Q: The target is a PqqD family protein from unclassified Deltaproteobacteria, and the binder is a nanobody. All structures here are modelled, and whether a change strengthens, weakens or preserves binding is likewise computed, not measured.
Target sequence: MNGNPVQVEGLEINEVVDGFIIYDSKTDRVHVLNHTAAFILQLCNGKHSIEEILEITQKAYSLPSIPEAEIREHVDRLTKEGLIRYD
Starting binder sequence: QVQLQESGGGLVQAGGSLRLSCAASGNILSIASMGWYRQAPGKERELVASINIFGRIRYADSVKGRFTISRDNAKNTVYLQMNSLKPEDTAVYYCAARLISYIGGPGGYSEGKDYWGQGTQVTVSS

In silico complex, binder last:
Amino acid sequence: MNGNPVQVEGLEINEVVDGFIIYDSKTDRVHVLNHTAAFILQLCNGKHSIEEILEITQKAYSLPSIPEAEIREHVDRLTKEGLIRYD
Amino acid sequence: QVQLQESGGGLVQAGGSLRLSCAASGNILSIASMGWYRQAPGKERELVASINIFGRIRYADSVKGRFTISRDNAKNTVYLQMNSLKPEDTAVYYCAARLISYIGGPGGYSEGKDYWGQGTQVTVSS
């Protein structure tokens, strides 16, 4: 059973009009996130399960249904790029 | 496909200087953090200097004040000026490009990828 997603340490997060630009000092890589990915990243604080993130996102965007596949893909991409881990 | 080619290595006496060049294929400098790494025999590869797309520069503590990274976007080339060379700087020097990752952009997901050059030998004699 995976824990809750949490942002890794060492990220310099810069909010921009289109989302986030993130510099990771450990890898010297830049990441560009759109508004949705940035919103999800902000929820990755170790206090929310994936299921809670789904509900929070649906409510925040006033969506008629939970876009589970899309949100899970964003979480998977954030994990793959080393921006979050499960604790 | 990104290709990186280092040049400018060689044998130099301690206290001397060398200038390394890294020519990149395509117009990559606007979408990648560029860096120089080195690996001495029996040691792991380590960062020497890097410059990201915003111009932010990092140096290893061991080279600060002696080495300077720069870039020429028109020539698609990154440079490492190495002054006051020491025998401890002897290593193979590699150029690297660390592409930007995009998560959720107009074109969808674009994975961050790393590209490495073949390496160029720098040997500093005492």
Take N52G in CDR2 with R98G and S101A in CDR3. Is this variant likely to gain or lose affinity for the target?

A: It is predicted to lose affinity, by a large margin, so the starting design remains the running best. There, the binder's R98 side chain hydrogen-bonds to the backbone of the target's T27. S101 pairs backbone to backbone with V30 and V32, hydrogen-bonds to H31 and rests against E81, while N52 only grazes Y23. The variant's complex can't be modelled with confidence, so its new contacts are unknown. A likely reason is that glycine and alanine have no polar side chain to replace those of R98 and S101, but the three replacements aren't separated.

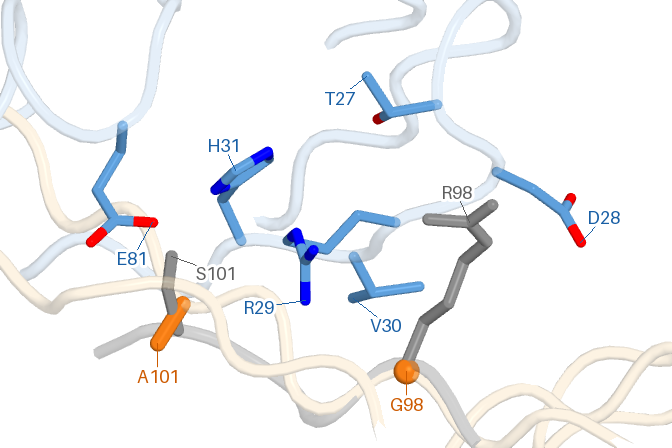
R98G and S101A near the target's T27, D28, R29, V30, H31 and E81, with the variant laid onto the earlier design's pose (old side chains gray, new ones orange, target residues blue). Only one of the repeated predictions is pictured each time, with dashes for its possible hydrogen bonds; the description keeps to bonds found in a majority of the models.

Q: Would R58G, a single replacement in CDR2, outcompete the running best for the target?

A: No, it would plausibly lose, by a clear margin in the predictions. The running best is unchanged. The binder's R58 hydrogen-bonds to the backbone of the target's S25 and forms a salt bridge with D28. Glycine has no side chain to do either, which probably explains the loss, although the new pose is uncertain. Because R58G stands alone, the predicted drop belongs to this position.

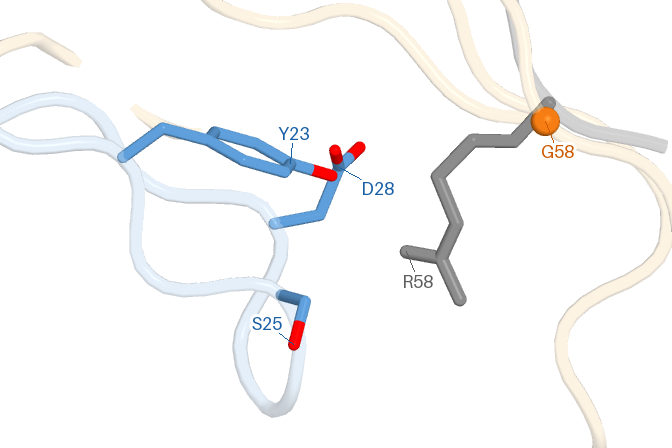
R58G near the target's Y23, S25 and D28.

Q: Would R58Y in CDR2, together with S101N and Y102V in CDR3, help or hurt the interaction with the target?

A: Hurt, plainly, according to the predictions, and nothing is carried forward. Tyrosine is uncharged, so it can't replace the salt bridge between the binder's R58 and the target's D28. S101 loses its small hydroxyl side chain to a bulkier amide, and Y102, which lies against V32, becomes a smaller valine. The lost charge at 58 is a reasonable suspect, but the shares of the other two are unknown, and the model gives no reliable new contacts.

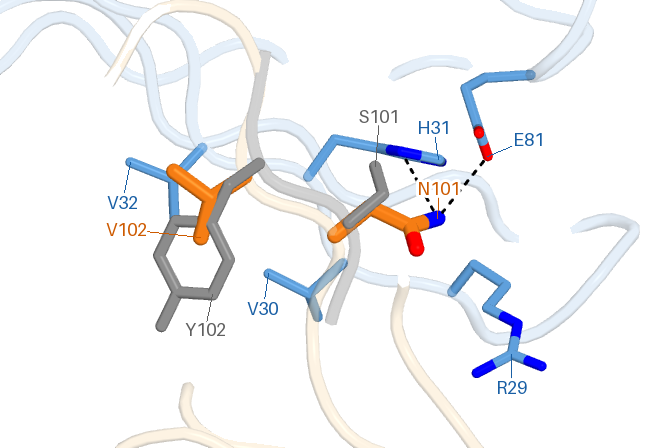
S101N and Y102V near the target's R29, V30, H31, V32 and E81.

Q: Following I28V and S33V in CDR1 and S50N in CDR2, how does the binder compare with the running best in its binding to the target?

A: It is predicted to bind better, so V28, V33 and N50 are all carried forward. Position 28 has no steady target contact before or after. S33 gives up a side-chain hydrogen bond to the backbone of the target's D28, and V33 instead lies against V30, an apolar match that may help. S50 had hydrogen-bonded to D28; N50 only skims Y23 and D28. Elsewhere, the binder's Y37 gains a hydrogen bond to D28, and R58 now reaches E12 and Y23, while F54 leaves V30 and R56 leaves Y23. The predicted gain belongs to the set, not to any one replacement.

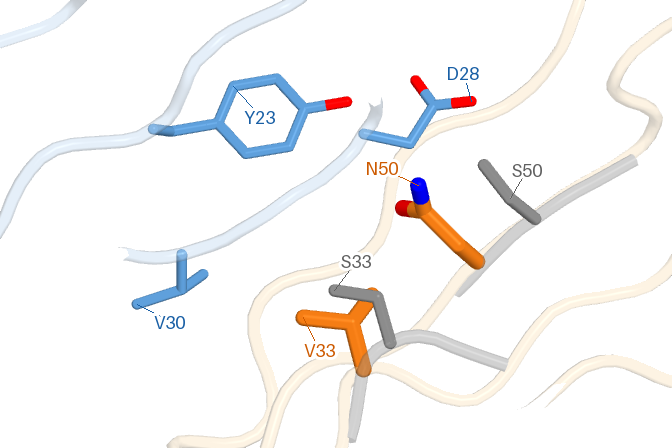
S33V and S50N near the target's Y23, D28 and V30.

Q: I'm deciding whether to order the variant with L99E and S101M, both in CDR3. Does it bind the target better or worse than the running best?

A: Worse; binding is predicted to drop sharply, and the running best stands. L99 uses its backbone to hydrogen-bond to the target's R29, so its side chain isn't the source of that contact. S101 is different: its hydrogen bond to H31 needs a polar group, and methionine has no hydroxyl to offer. That may contribute, but the two replacements are tested together and the new pose isn't trustworthy.

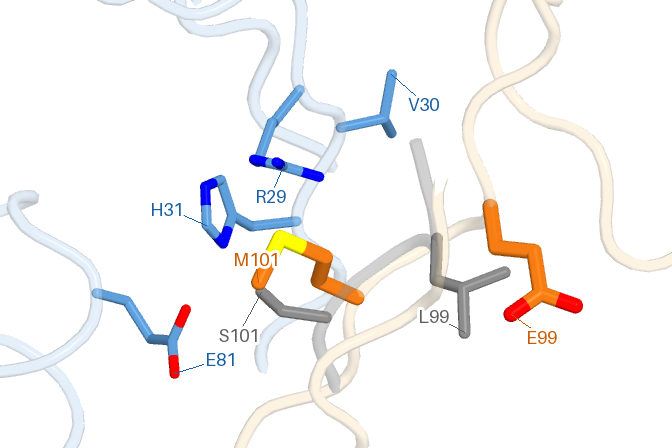
L99E and S101M near the target's R29, V30, H31 and E81.

Q: Evaluate R58H in CDR2 with L99I and G112R in CDR3: better binder, worse binder, or equivalent?

A: A much worse binder, by prediction, so none of these is kept. In the running best, the binder's R58 forms a salt bridge with the target's E12 and lies against Y23. Histidine is shorter and usually carries less positive charge, so it may hold E12 poorly. L99 makes a backbone hydrogen bond to R29, and G112 sits lightly by R29 and E81, where arginine adds both bulk and charge. With no dependable pose, the loss can't be divided among the three.

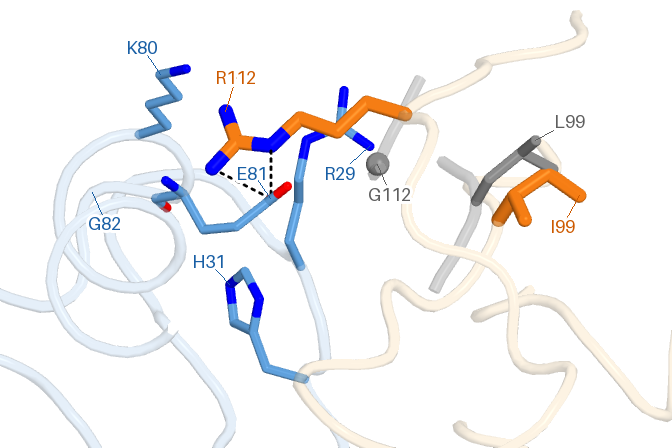
L99I and G112R near the target's R29, H31, K80, E81 and G82.

Q: Is the A32G variant, a single replacement in CDR1, likely to gain or lose affinity for the target?

A: It is likely to gain affinity, and the predicted improvement is large. G32 joins the running best. A32 has no steady target contact, and G32 merely grazes V30, so the main differences lie in its neighbours. The binder's V33 moves from V30 to D28, N50 gains a hydrogen bond to D28, and I53 now covers V30. In exchange, Y37 loses its bond to D28 and R58 its salt bridge with E12. Glycine's small size and flexibility may let the loop settle differently, though the contacts alone don't account for so large a gain.

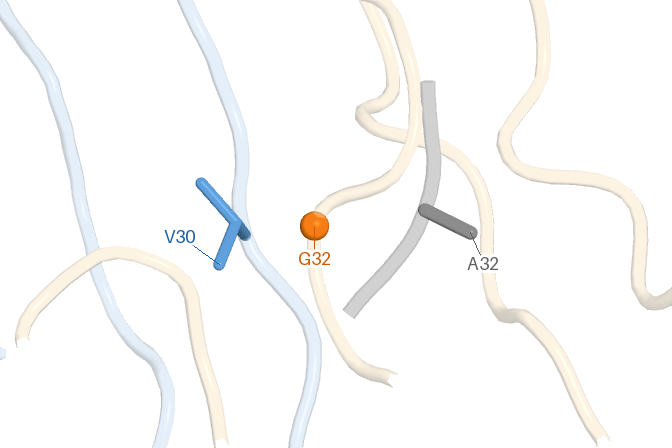
A32G near the target's V30.

Q: Would the variant with N50S in CDR2 and I100R in CDR3 outcompete the running best for the target?

A: Yes, it plausibly would, with a clear predicted gain, and S50 and R100 are carried forward. S50 keeps the hydrogen bond to the target's D28 but loses N50's broader contact with it. I100 lies against V30, H31 and V32; R100 stays on V30 and V32 but leaves H31. Neither change shows an added contact, so the contacts don't explain the improvement, and the pair shares the credit.

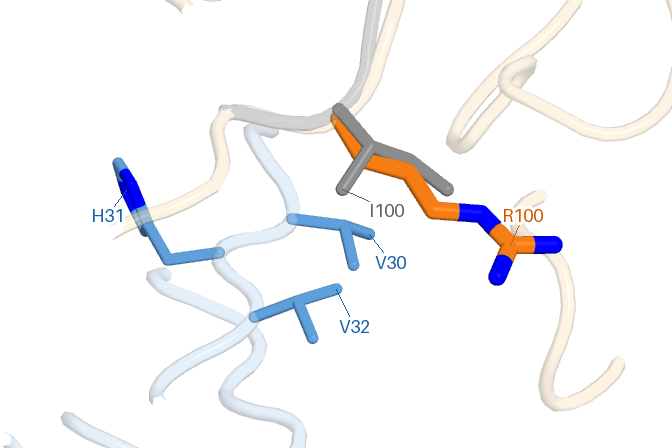
I100R near the target's V30, H31 and V32.

Q: Would Y102R in CDR3 help or hurt the interaction with the target?

A: Neither, really: predicted binding is about the same, and Y102 stays in the running best. Y102 rests against the target's V32, whereas R102 only brushes it. Losing that contact costs little in the prediction, which suggests that the tyrosine ring isn't essential here.

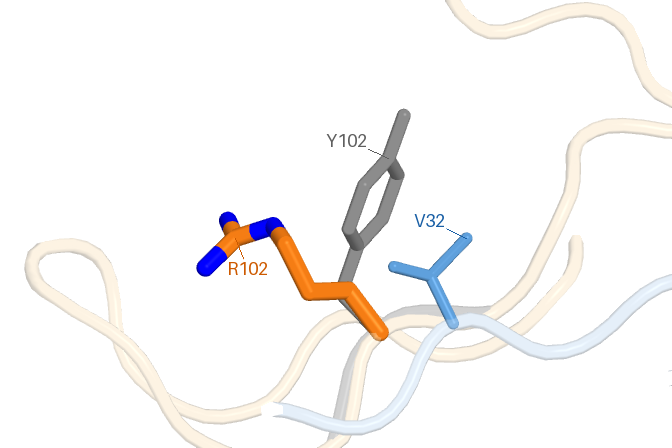
Y102R near the target's V32.

Q: Following F54K in CDR2, how does the binder compare with the running best in its binding to the target?

A: It is predicted to bind comparably, and F54 is retained. F54 covers the target's N14, I21 and Y23, while K54 only touches N14 lightly. Contacts from the binder's N52 to Y23, I53 to V30 and R98 to R29 also disappear. With so many contacts gone, a predicted loss would be no surprise, yet none appears, and the contacts don't show what offsets them.

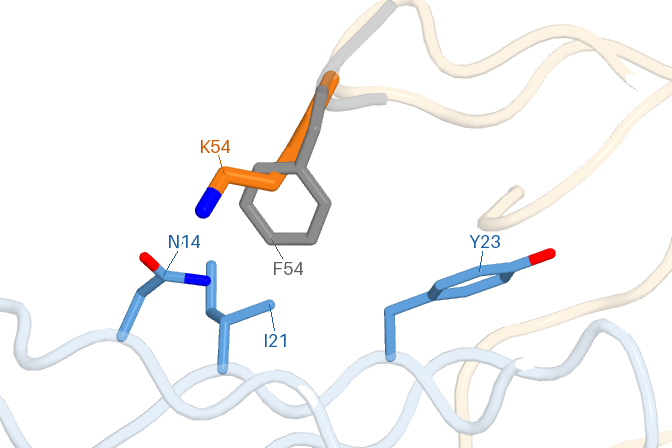
F54K near the target's N14, I21 and Y23.

Q: I'm deciding whether to order the variant with S50R in CDR2 plus S101G and I103D in CDR3. Does it bind the target better or worse than the running best?

A: Worse; a large drop is predicted, and the running best is unchanged. I103 sits among the target's L33, A37, R77, L78 and E81, and its backbone pairs with V32 and N34. Aspartate would put a negative charge in that largely apolar setting and near E81, a likely problem. S50R and S101G also remove the serines that hydrogen-bond to D28 and H31, so the blame can't be assigned, and the new pose is unclear.

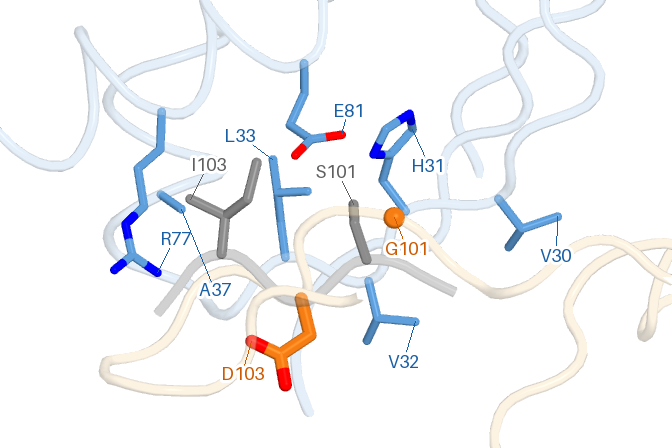
S101G and I103D near the target's V30, H31, V32, L33, A37, R77 and E81.

Q: Evaluate F54M in CDR2 with R98T and Y109G in CDR3: better binder, worse binder, or equivalent?

A: A far worse binder, by prediction, and all three are dropped. M54 keeps F54's contacts with the target's N14, I21 and Y23 and adds E12, so lost contact there isn't the explanation. T98 only grazes R29, without R98's side-chain hydrogen bonds to the backbone of T27 and D28. G109 loses Y109's hydrogen bond to E81 and its cover over R77 and E81, though backbone hydrogen bonds from G109 and S110 now reach R77. The shorter side chains at 98 and 109 are the likelier causes, not separated here.

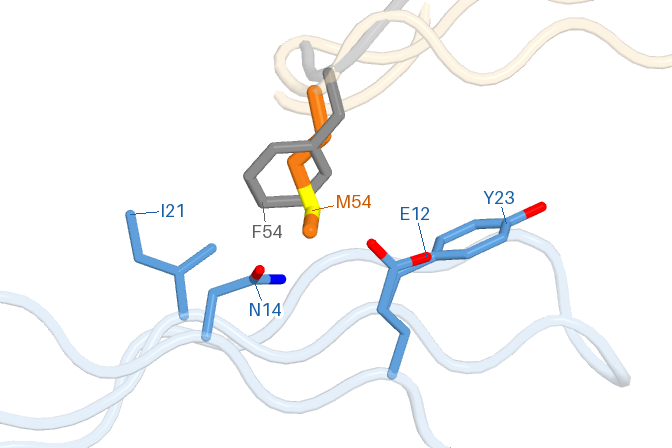
F54M near the target's E12, N14, I21 and Y23.

Q: Is the variant with F54T in CDR2 and R98W in CDR3 likely to gain or lose affinity for the target?

A: It is likely to lose affinity, heavily, so the running best holds. T54 has no steady contact where F54 covered N14, I21 and Y23. W98 still lies against the target's R29 but lacks R98's hydrogen bonds to the backbone of T27 and D28. A new backbone hydrogen bond from the binder's G112 to E81 evidently doesn't compensate. The missing polar reach at 98 is a plausible cause, but T54 may share it.

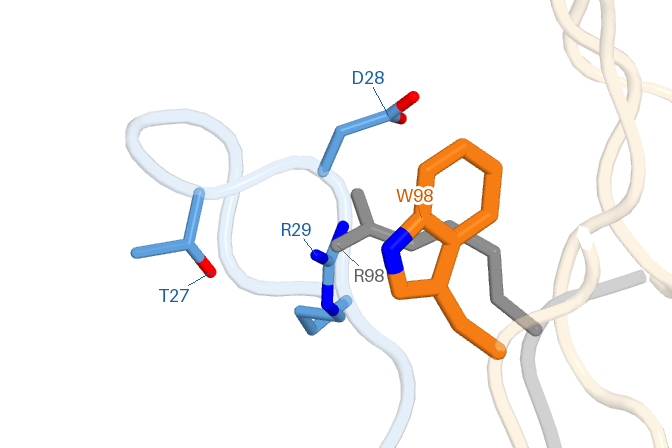
R98W near the target's T27, D28 and R29.

Q: Would the variant with S50G in CDR2 plus G112R and D114N in CDR3 outcompete the running best for the target?

A: No, it would plausibly lose, by a wide predicted margin, and nothing is carried forward. G50 loses the hydrogen bond to the target's D28, and N114, being uncharged, loses D114's salt bridge with R29. R112 gains a salt bridge with E81 but also crowds R29, which has the same charge. The lost polar partners probably outweigh that new bridge, though the three changes come as a set.

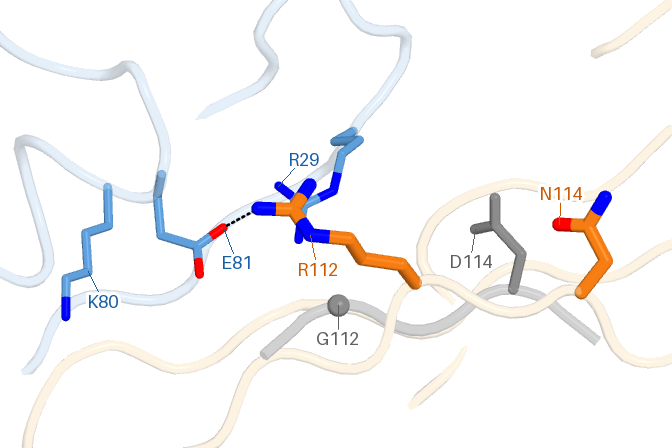
G112R and D114N near the target's R29, K80 and E81.

Q: Would Y109M and G112L, both in CDR3, help or hurt the interaction with the target?

A: Hurt, severely, in the predictions, and the running best stays. Y109 hydrogen-bonds to the target's E81 and covers R77; M109 only skims R77 and has no hydroxyl. L112 touches R29 and E81 as lightly as G112 did. Contacts from the binder's R58 to S25, R98 to R29 and S101 to E81 also go. Losing the tyrosine's polar group is a plausible cause, with G112L's part unresolved.

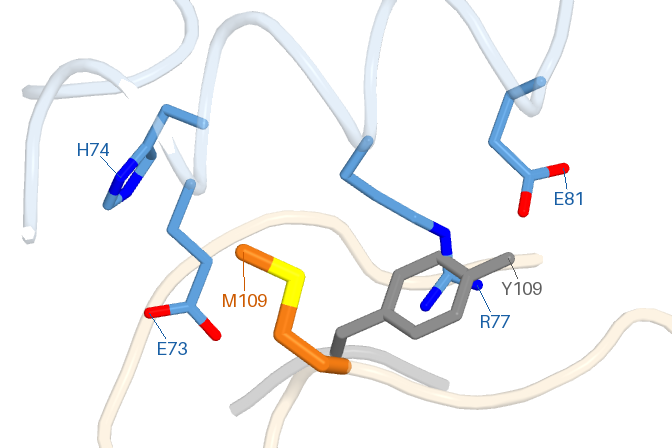
Y109M near the target's E73, H74, R77 and E81.

Q: Following S101Q and I103T in CDR3, how does the binder compare with the running best in its binding to the target?

A: It is predicted to bind far worse, and neither replacement is kept. Q101 only brushes the target's V32, losing S101's backbone pairing with V30 and V32 and its hydrogen bond to H31. T103 keeps a backbone hydrogen bond to N34 but loses the one to V32 and the contacts with L33, A37, R77, L78 and E81. Threonine is smaller and more polar than isoleucine, so it probably fills this site less well, though Q101 may also contribute.

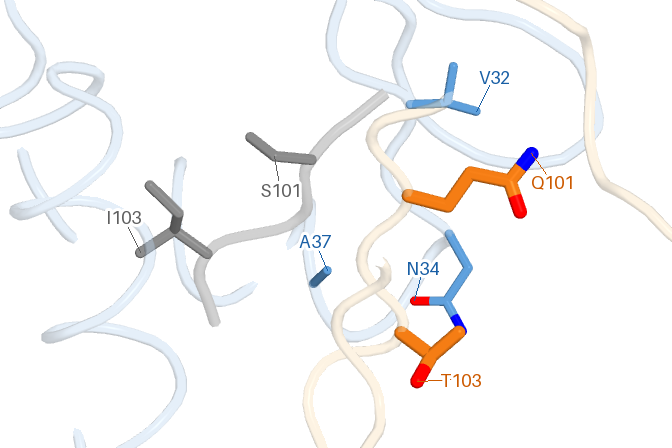
S101Q and I103T near the target's V32, N34 and A37, with the old binder laid onto the new pose.

Q: I'm deciding whether to order the variant with V33T in CDR1 plus Y102E and G112R in CDR3. Does it bind the target better or worse than the running best?

A: Worse; binding is predicted to fall sharply, so the running best remains. T33 gains a side-chain hydrogen bond to the backbone of the target's D28, and R112 a salt bridge with E81, but R112 also sits near the like-charged R29. E102 barely meets V32, and R98 loses its bond to the backbone of D28. Glutamate's charge suits apolar V32 poorly, which may matter, but the contacts don't settle which replacement does the damage.

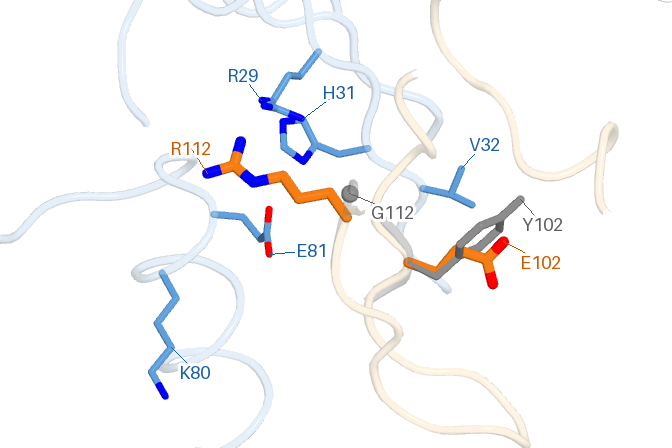
Y102E and G112R near the target's R29, H31, V32, K80 and E81.

Q: Evaluate G32F in CDR1 with Y102F in CDR3: better binder, worse binder, or equivalent?

A: A much worse binder, by prediction, and both are dropped. G32 lightly touches the target's V30, and Y102 lies against V32. Y102F removes only a hydroxyl, whereas G32F adds a large ring where the small glycine sits. That bulk is the likelier cause, but the two aren't tested separately and the new pose is unreliable.

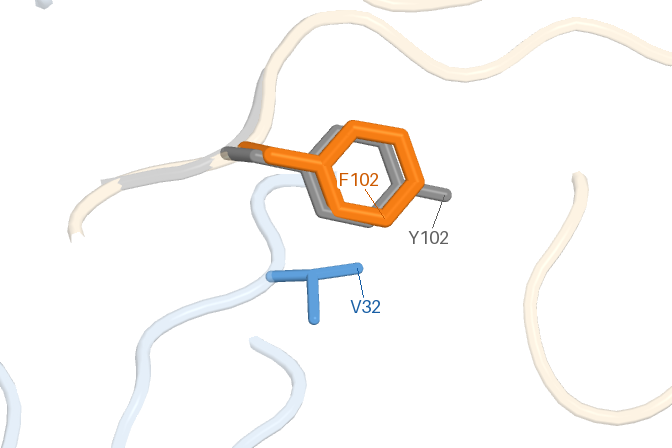
Y102F near the target's V32.

Q: Is the variant with S50Y and R58S in CDR2 and Y109S in CDR3 likely to gain or lose affinity for the target?

A: It is likely to lose affinity, by a large margin, and the running best is unchanged. Y50 lies against the target's D28 without S50's hydrogen bond. S58 makes no steady contact, losing R58's salt bridge with D28 and its hydrogen bond to the backbone of S25. S109 still meets R77 but no longer E81. The short, uncharged serine at 58 is a probable contributor, not an isolated one.

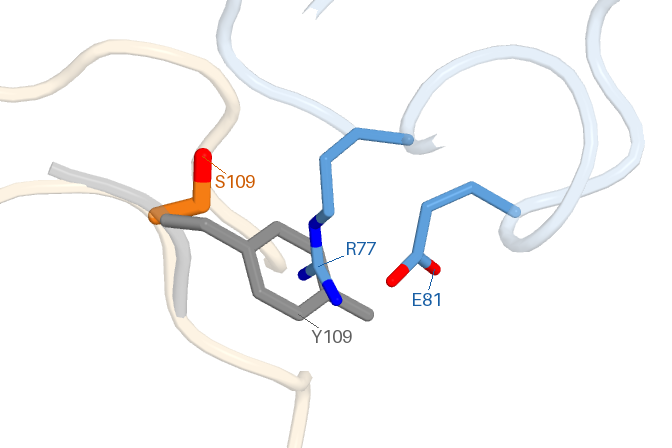
Y109S near the target's R77 and E81.

Q: Which design stands at the end, and how does it differ from the start?

A: It is the variant that brought in S50 and R100. Relative to the start it carries I28V, A32G, S33V and I100R, with position 50 back to its original serine. It is predicted to bind far better than the starting design.
Final binder sequence: QVQLQESGGGLVQAGGSLRLSCAASGNVLSIGVMGWYRQAPGKERELVASINIFGRIRYADSVKGRFTISRDNAKNTVYLQMNSLKPEDTAVYYCAARLRSYIGGPGGYSEGKDYWGQGTQVTVSS

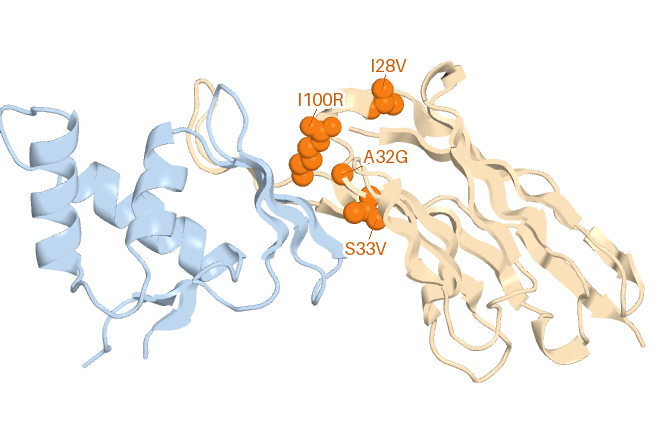
The whole final complex, with the target pale blue, the binder pale orange and the side chains that differ from the start shown as orange spheres.

Q: So what does this target want from a binder?

A: The predictions favor a CDR3 that pairs with the target's strand around V30 and V32, backed by charged and polar contacts from CDR2. The firmest single-position lessons are to keep arginine at 58, for D28 and the backbone of S25, and glycine at 32, where less bulk helps.

In CDR3, the predictions favor a small hydroxyl side chain at 101, beside H31, and a bulky apolar one at 103, among L33, A37 and L78. They also favor arginine at 98, reaching the backbone of T27 and D28, and tyrosine at 109, for R77 and E81. Every replacement at these four positions loses, but always in company, so their individual weight is uncertain. The same doubt covers D114, which pairs with R29, and G112, where neither arginine nor leucine appears in a winning variant.

Small polar residues suit position 50, near D28; arginine, glycine and tyrosine there appear only in losing sets. Valine at 33 and arginine at 100 belong to winning sets, without separate proof. Positions 54 and 102 look more forgiving, since F54K and Y102R each hold predicted binding level on their own. What to avoid, then, is losing the charge at 58, adding bulk at 32, and placing polar or charged side chains at 103.